Changing an antibody against a cyanobacterial MerR-type domain

The surface this antibody covers is part helix and part loop, with a patch of leucines and a good deal of negative charge. It belongs to an HTH MerR-type domain-containing protein from Cyanophyceae, and the sequence used here may be just one domain of it. Structures and changes in binding all come from computation, and none has been checked by experiment.

The target: MAPQVIQANGHTLQELAWRLSTVRRKRVPIRTLRWWIEQLHMEPNEYGLYDDSDLALLISLVLFLKRCRSVAKFKTLLLQELETHAP

The starting antibody Fv: VH: QVQLVQSGGGVVQPRRSLRLSCAASGFAFSSFNMHWVRQAPGKGLEWVAVISYDGGNKYYADSVKGRFTVSRDNSKNTLYLQMNSLRAEDTSVYYCARLNTSLLSVSPSKGSGATWGQGTLVTVSS VL: QPVLTQPPSASGSPGQRVTISCSGSSSGSGLLAVNWYQQLPGTAPKLLIYSNNQRPSGVPDRFSGSKSGTSASLAISGLQSEDEAVYYCAAPDRDNLSVVVFGGGTKLTVL

Predicted complex (target, then binder):
Amino acid sequence: MAPQVIQANGHTLQELAWRLSTVRRKRVPIRTLRWWIEQLHMEPNEYGLYDDSDLALLISLVLFLKRCRSVAKFKTLLLQELETHAP
Amino acid sequence: QVQLVQSGGGVVQPRRSLRLSCAASGFAFSSFNMHWVRQAPGKGLEWVAVISYDGGNKYYADSVKGRFTVSRDNSKNTLYLQMNSLRAEDTSVYYCARLNTSLLSVSPSKGSGATWGQGTLVTVSS
Amino acid sequence: QPVLTQPPSASGSPGQRVTISCSGSSSGSGLLAVNWYQQLPGTAPKLLIYSNNQRPSGVPDRFSGSKSGTSASLAISGLQSEDEAVYYCAAPDRDNLSVVVFGGGTKLTVL
């Protein structure tokens, strides 16, 4: 019997929130996660799912917010980095 | 599979109104910002408007602000452009588009996501 | 408002390599994620390059992109007659990332 094959790789918002809550050591509400995604202009894949690079970026944000409670400052630094480097 | 099918164009007199429609299929429409882009005859592409995935934020080019309204119905996978107070300079082919604008991810799974409709001609003339 | 400047035209012979430039200028910021679109005569634009240098599935590897500071470049090697088209660069507006700015387009002629 073949196992269930997942045709699209990625994470739902619920999965992202659970993983980010672990890193934060505090619950990340879905509303907060949606706001972070919007501020960072992140887009899902064709199936509405987010990949591991999206998760890594959000982990970086969570760790940054522990030291500096400003999404705007994180975004400013990130945009500066992108303007000086190729992906 | 991924498609944007447009309708609603035509010839109209100045100061009249017209509504364009763009039906989406083959992707998670409600997860993407959607754009309108126009092209005057013999000219380049001009960005017109964007609406956020949930319809909560809308932005317009200065040339159309106050006259055009972008909207979406996620239950019907459809994007709209309401064009009021039309002028001769609005004559263009209008495209709806999902523009791949990821700033941060280079994942191959996201690279096939930019899609344009076939375009619809709007002619504004007396 | 931000402007992406492209040369209005470019040309090359079959088999040659041609490059098309795209320069950002008016906002004082560098370019963010640059996309390139190909528009064949009488057709809608098609995504050719995304995120500066990434090719979507189905785009031949003779198309490549690069970015350096305020400038981006599309390179086409092994030029073919079907490459005759108008090429547009596009990037998010630095002041409002939801807004997209298009370059003026470069008409490529294959001699």
């Amino acid at each position: 019997m073949a196992p269930q094959v997942i045709q699209a790789n990625g994470h739902t918002l619920q999965e992202l929130a659970w993983r980010l809550s672990t890193v934060r050591r505090k619950r990340v509400p879905i509303r907060t996660l949606r706001w972070w995604i919007e501020q960072l202009h992140m887009e899902p894949n064709e199936y509405g799912l987010y990949d591991d690079s999206d998760l890594a970026l959000l982990i970086s944000l969570v760790l940054f917010l522990k030291r500096c409670r400003s999404v705007a400052k994180f975004k400013t630094l990130l945009l500066q980095e992108l303007e000086t480097h190729a992906p | 599979q991924v498609q944007l099918v447009q309708s609603g164009g035509g010839v109209v007199q100045p100061r009249r109104s017209l509504r364009l429609s763009c039906a989406a299929s083959g992707f998670a429409f409600s997860s993407f910002n959607m754009h309108w882009v126009r092209q005057a005859p013999g000219k380049g592409l001009e960005w017109v408007a964007v609406i956020s995935y949930d319809g909560g934020n809308k932005y317009y080019a200065d040339s159309v602000k106050g006259r055009f309204t972008v909207s979406r119905d996620n239950s019907k996978n459809t994007l709209y452009l309401q064009m009021n107070s039309l002028r001769a300079e609005d004559t263009s082919v209008y495209y709806c588009a999902r523009l791949n604008t990821s700033l941060l991810s280079v994942s191959p799974s996201k690279g096939s996501g930019a899609t344009w409709g076939q375009g619809t001609l709007v002619t504004v003339s007396s | 408002q931000p402007v992406l400047t492209q040369p209005p035209s470019a040309s090359g012979s079959p088999g040659q390599r041609v490059t098309i430039s795209c320069s950002g200028s008016s906002s004082g910021s560098g370019l963010l994620a640059v996309n390139w679109y190909q528009q064949l005569p009488g057709t809608a634009p098609k995504l050719l390059i995304y995120s500066n240098n990434q090719r979507p599935s189905g785009v031949p590897d003779r198309f490549s992109g690069s970015k350096s500071g305020t400038s981006a470049s599309l390179a086409i090697s092994g030029l073919q007659s079907e490459d005759e088209a108008v090429y547009y660069c596009a990037a998010p507006d630095r002041d409002n990332l939801s807004v997209v700015v298009f370059g003026g387009g470069t008409k490529l002629t294959v001699l």

Numbering runs sequentially along each chain, without an antibody scheme. Antibody residues are labelled heavy or light.

At the start, heavy Leu103 and heavy Leu104, in CDR-H3, reach into the target's helical leucines. Other heavy residues hold the target's loop from Glu43 to Tyr47, while the light chain covers target His41, Leu79 and Glu83. Each round is compared with the parent, the best design so far.

Round one changes light Gly30 to Thr and light Leu31 to Glu, and computed binding goes down sharply. Both CDR-L1 positions originally graze target Glu83, and the variant cannot be placed on the target with any certainty. A new acid near Glu83 could be repelled, or the loop may need its glycine, but the two changes cannot be separated.

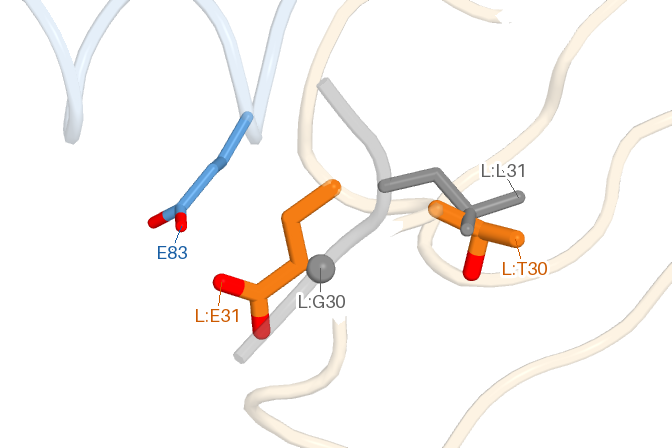
Light Gly30 to Thr and light Leu31 to Glu near target Glu83, laid onto the parent's pose, with old side chains gray, new ones orange and target residues blue. These views use one predicted model apiece and draw its polar contacts as dashes; the text counts only contacts that most of the models share.

In round two, heavy Ser112 to Tyr with heavy Gly113 to Phe is predicted to weaken binding greatly. In the parent, the serine hydrogen bonds to target Glu46 and the glycine just reaches it. The variant yields no reliable model of the complex. Two large rings may be too much for this stretch of CDR-H3.

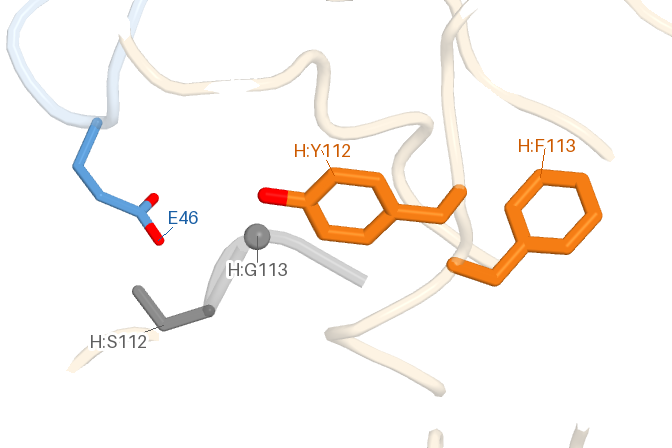
Heavy Ser112 to Tyr and heavy Gly113 to Phe near target Glu46, laid onto the parent's pose.

Round three pairs light Gly30 to Lys with light Ser98 to Asn, and predicted binding holds level. The lysine rests against target Glu83 without forming a salt bridge, and the asparagine, like the serine, only brushes target His41. Heavy Ser102 also settles against target Glu43. Evidently light position 30 can take something larger than glycine.

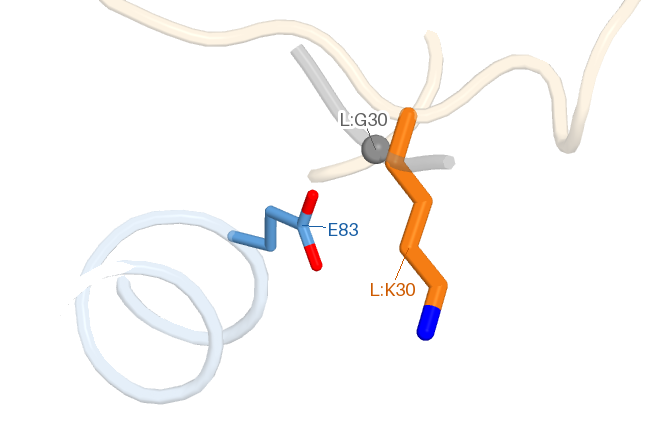
Light Gly30 to Lys, with target Glu83.

With light Gly30 to Asp alone, in round four, computed binding goes down. The aspartate makes no lasting contact, and light Leu32 and light Arg94 both lose touch with target Leu79. Since lysine is tolerated here, the likely trouble is a negative charge close to target Glu83.

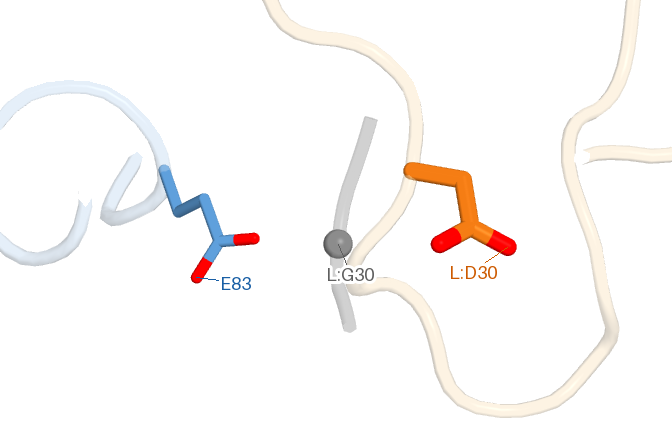
Light Gly30 to Asp, with target Glu83.

Heavy Ser102 to Gln and light Leu31 to Phe, in round five, leave predicted binding about where it was. The glutamine skims target His41 and the phenylalanine skims target Glu83, giving up faint contacts with target Glu43 and Leu82 respectively. Heavy Leu104 slips away from target Leu57 and Leu82. Neither larger side chain finds a firm partner.

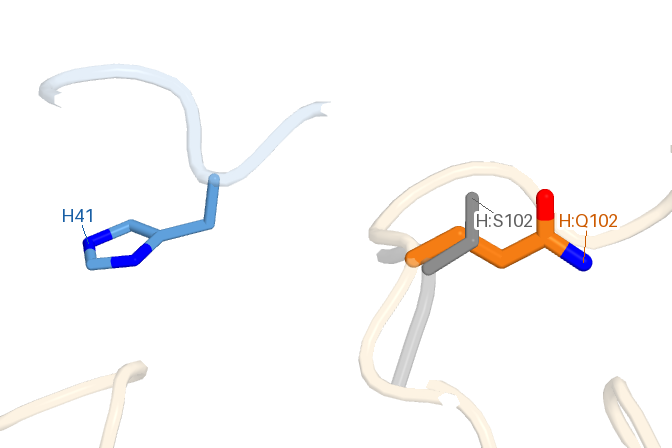
Heavy Ser102 to Gln, with target His41.

Round six changes light Ser98 to Tyr, which is predicted to strengthen binding. Where the serine hardly reaches target His41, the tyrosine lies against it. A broad aromatic ring on CDR-L3 plausibly makes a good partner for the histidine's ring. This design becomes the parent.

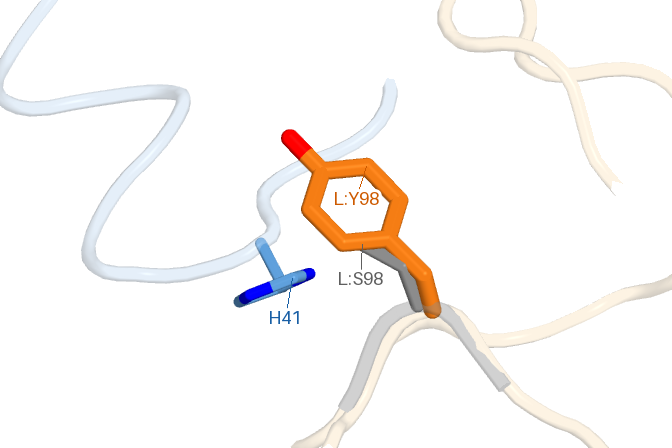
Light Ser98 to Tyr, with target His41.

Round seven, heavy Ser105 to Thr, scores about even with the parent in the prediction. The serine has no stable contact, whereas the threonine hydrogen bonds to target Asp54 and leans on target Leu57. That suits a side chain with both a hydroxyl and a methyl group, but the new contacts bring no clear benefit and the parent stays.

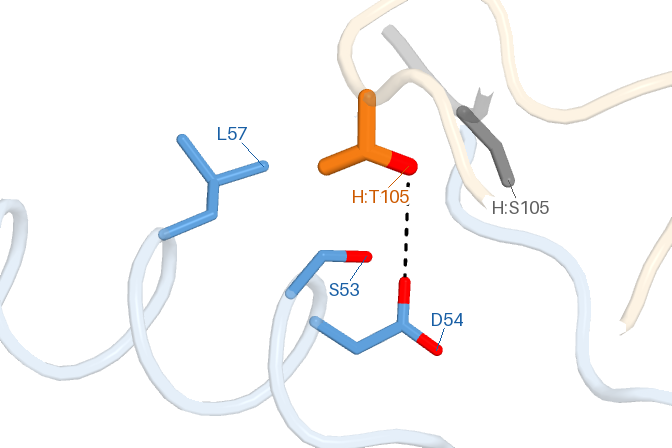
Heavy Ser105 to Thr, with target Ser53, Asp54 and Leu57.

Light Gly28 to Ser, in round eight, makes no real difference to computed binding. Neither residue at this CDR-L1 position keeps in contact with the target.

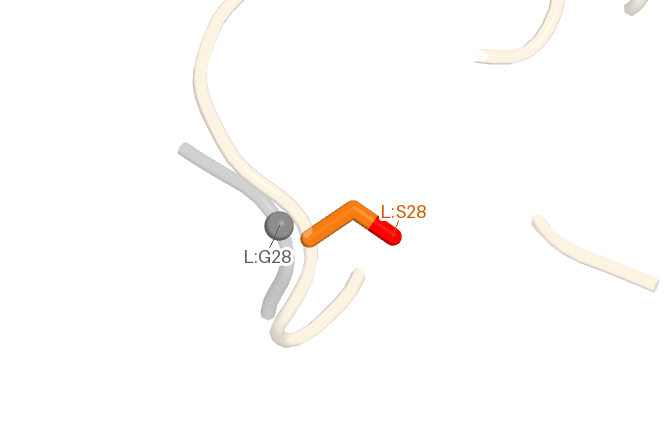
Light Gly28 to Ser, with no target residue close enough to draw.

In round nine, heavy Leu103 to Ile leaves the binding prediction essentially unchanged. The leucine sits against target Leu79, while the isoleucine only grazes target Leu79 and Leu82. Next door, heavy Leu104 picks up target Leu40 and Leu79 and lets go of Leu57. The hydrophobic contacts seem merely to be reshuffled.

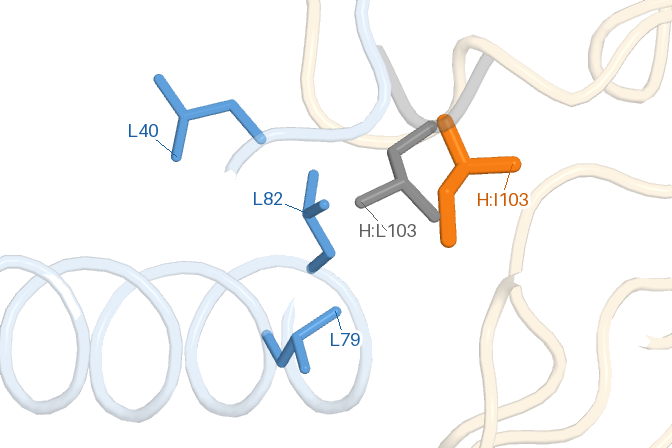
Heavy Leu103 to Ile, with target Leu40, Leu79 and Leu82.

Round ten takes light Arg94 to Gly, and the result is predicted to bind more weakly. The arginine lies along target Leu79 and Glu83 and forms a salt bridge with the glutamate. Glycine keeps none of this, which suggests that the long, positive side chain matters here.

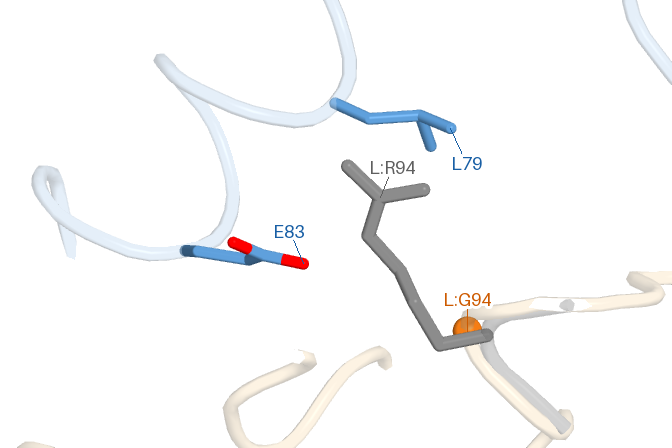
Light Arg94 to Gly, with target Leu79 and Glu83.

Round eleven combines heavy Asp54 to Asn with heavy Ser105 to Thr, and computed binding goes up. The aspartate, in CDR-H2, sits close to the like charge of target Glu38. Asparagine keeps a similar shape without the charge and touches Glu38 lightly. The threonine makes no lasting contact this time, and alone it made no difference in round seven, so relief of repulsion is the likelier explanation. Both changes pass into the new parent.

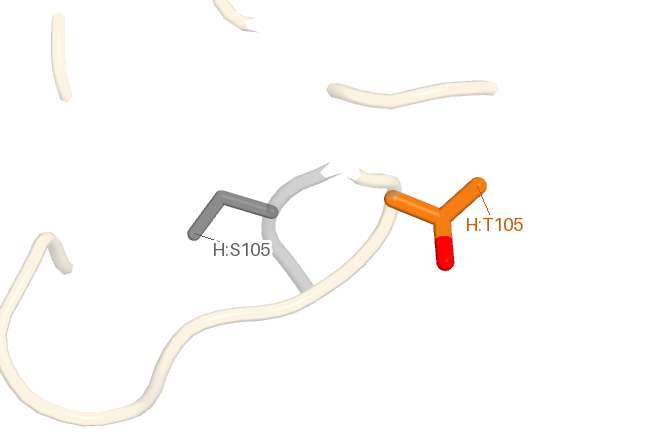
Heavy Ser105 to Thr, with the old binder laid onto the new pose and no target residue close enough to draw.

Heavy Ala28 to His with light Leu31 to Tyr, in round twelve, scores below the parent for predicted binding. The histidine keeps the alanine's backbone hydrogen bond to target Glu46 and its contact with Tyr47, and adds target Gly48. The tyrosine loses the leucine's faint hold on target Leu82 and Glu83.

Elsewhere, heavy Thr105 meets target Ser53 and light Tyr98 hydrogen bonds to target Glu38, but heavy Leu103 and light Lys67 both let go of target Leu82. Those losses may outweigh the gains, though neither change can be singled out.

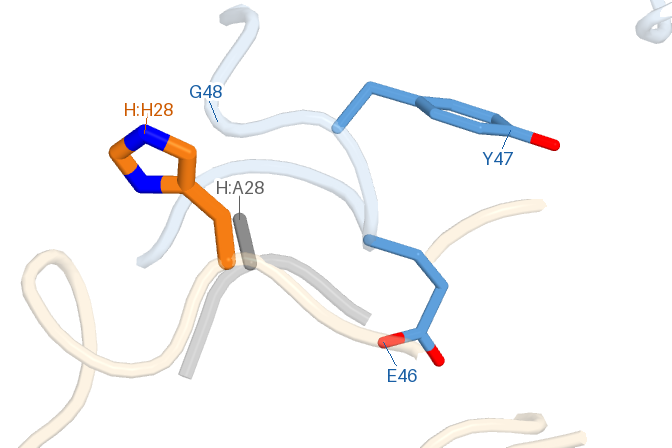
Heavy Ala28 to His, with target Glu46, Tyr47 and Gly48.

Round thirteen changes light Tyr98 to Leu, and computed binding drops. Both side chains lie against target His41, so the contacts alone do not explain it. Given the earlier serine and asparagine results, the position may prefer a flat ring to a small polar or aliphatic group.

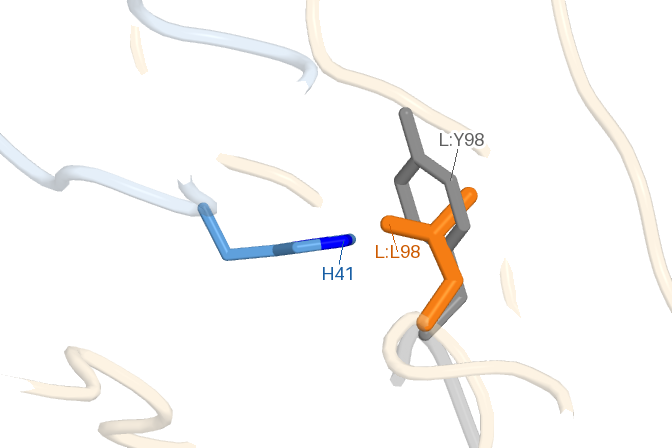
Light Tyr98 to Leu, with target His41.

In round fourteen, heavy Leu104 to Phe scores above the parent in computed binding. In the parent, the leucine rests only on target Leu57. The phenylalanine spans target Leu40, Leu57, Leu78, Leu79 and Leu82, apparently filling the hydrophobic patch more completely. Heavy Thr105 gains target Ser53 and Leu57, and light Leu32 gains target Leu82, while heavy Leu103 leaves Leu82 and heavy Lys110 leaves target Pro44. The change is carried forward.

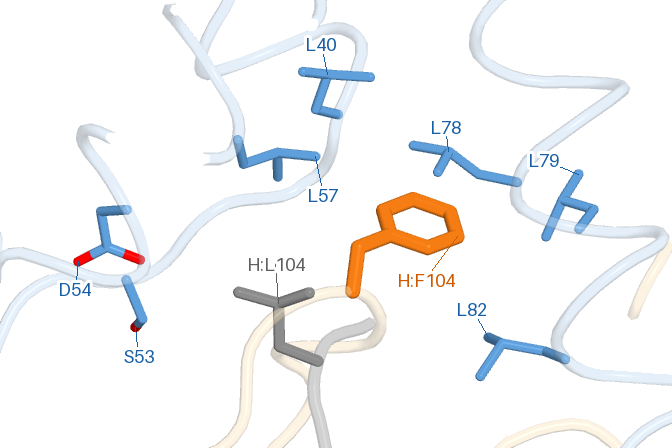
Heavy Leu104 to Phe, with target Leu40, Ser53, Asp54, Leu57, Leu78, Leu79 and Leu82.

Round fifteen, heavy Ser102 to Lys, is predicted to weaken binding. The serine only brushes target His41 and Glu43, whereas the lysine forms salt bridges with target Asp51 and Asp54 and a hydrogen bond to the backbone of target Glu43.

Its neighbours gain contacts with target Ser53 and Asn45, but heavy Phe104 loses target Leu40, heavy Tyr53 loses target Glu38, and heavy Ser31 loses target Pro44. The new charge pairs may come at the cost of the surrounding fit. Heavy Lys110 may also already supply the positive charge this spot needs.

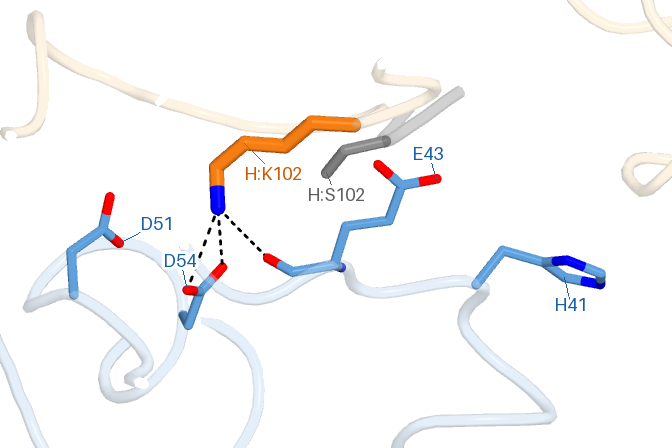
Heavy Ser102 to Lys, with target His41, Glu43, Asp51 and Asp54.

With light Gln54 to Leu, in round sixteen, computed binding stays much the same. Neither side chain at this CDR-L2 position engages the target. Heavy Thr105 moves against target Asp54 and heavy Phe104 eases off target Leu57, with no net effect.

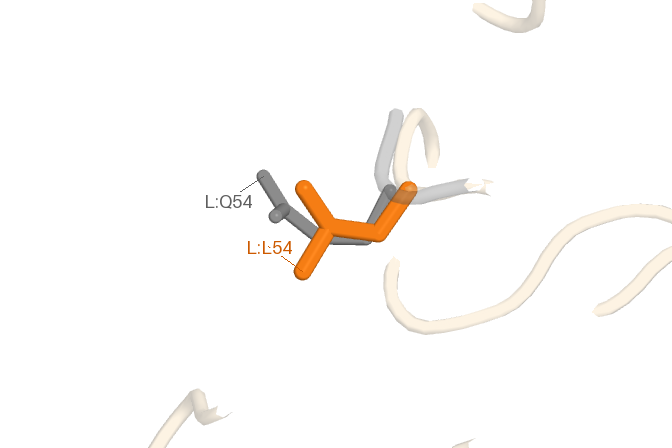
Light Gln54 to Leu, with no target residue close enough to draw.

The best design overall is the one from round fourteen, carrying light Ser98 to Tyr, heavy Asp54 to Asn, heavy Ser105 to Thr and heavy Leu104 to Phe. It is predicted to bind far more strongly than the starting antibody, and its interface is modelled with confidence.

Its sequence: VH: QVQLVQSGGGVVQPRRSLRLSCAASGFAFSSFNMHWVRQAPGKGLEWVAVISYNGGNKYYADSVKGRFTVSRDNSKNTLYLQMNSLRAEDTSVYYCARLNTSLFTVSPSKGSGATWGQGTLVTVSS VL: QPVLTQPPSASGSPGQRVTISCSGSSSGSGLLAVNWYQQLPGTAPKLLIYSNNQRPSGVPDRFSGSKSGTSASLAISGLQSEDEAVYYCAAPDRDNLYVVVFGGGTKLTVL

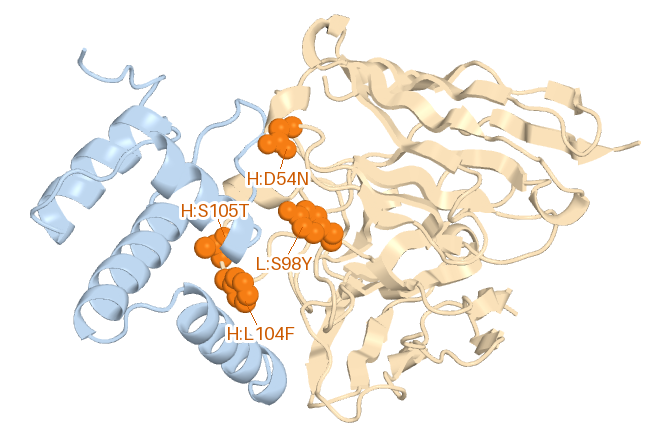
The whole final complex, with the target pale blue, the binder pale orange and side chains that differ from the start as orange spheres.

For this target, the predictions favor a large aromatic side chain at heavy 104 in the leucine patch, another at light 98 against target His41, and arginine at light 94 across target Leu79 and Glu83. They also appear to favor a neutral residue at heavy 54, beside target Glu38.

Around those positions, the final model holds the target's Glu43 to Tyr47 loop with heavy Phe27, Ala28 and Phe32. Heavy Arg98 and Lys110 form salt bridges with target Glu46 and Asp54, and the hydroxyls of heavy Tyr53, Thr101, Thr105 and Ser107 hydrogen bond to the target's acids.

The predictions argue against negative charge near target Glu38 or Glu83, and against bulky rings at heavy 112 and 113 together. Even on this acidic surface they do not reward positive charge everywhere: lysine at heavy 102 makes new salt bridges and still lowers computed binding.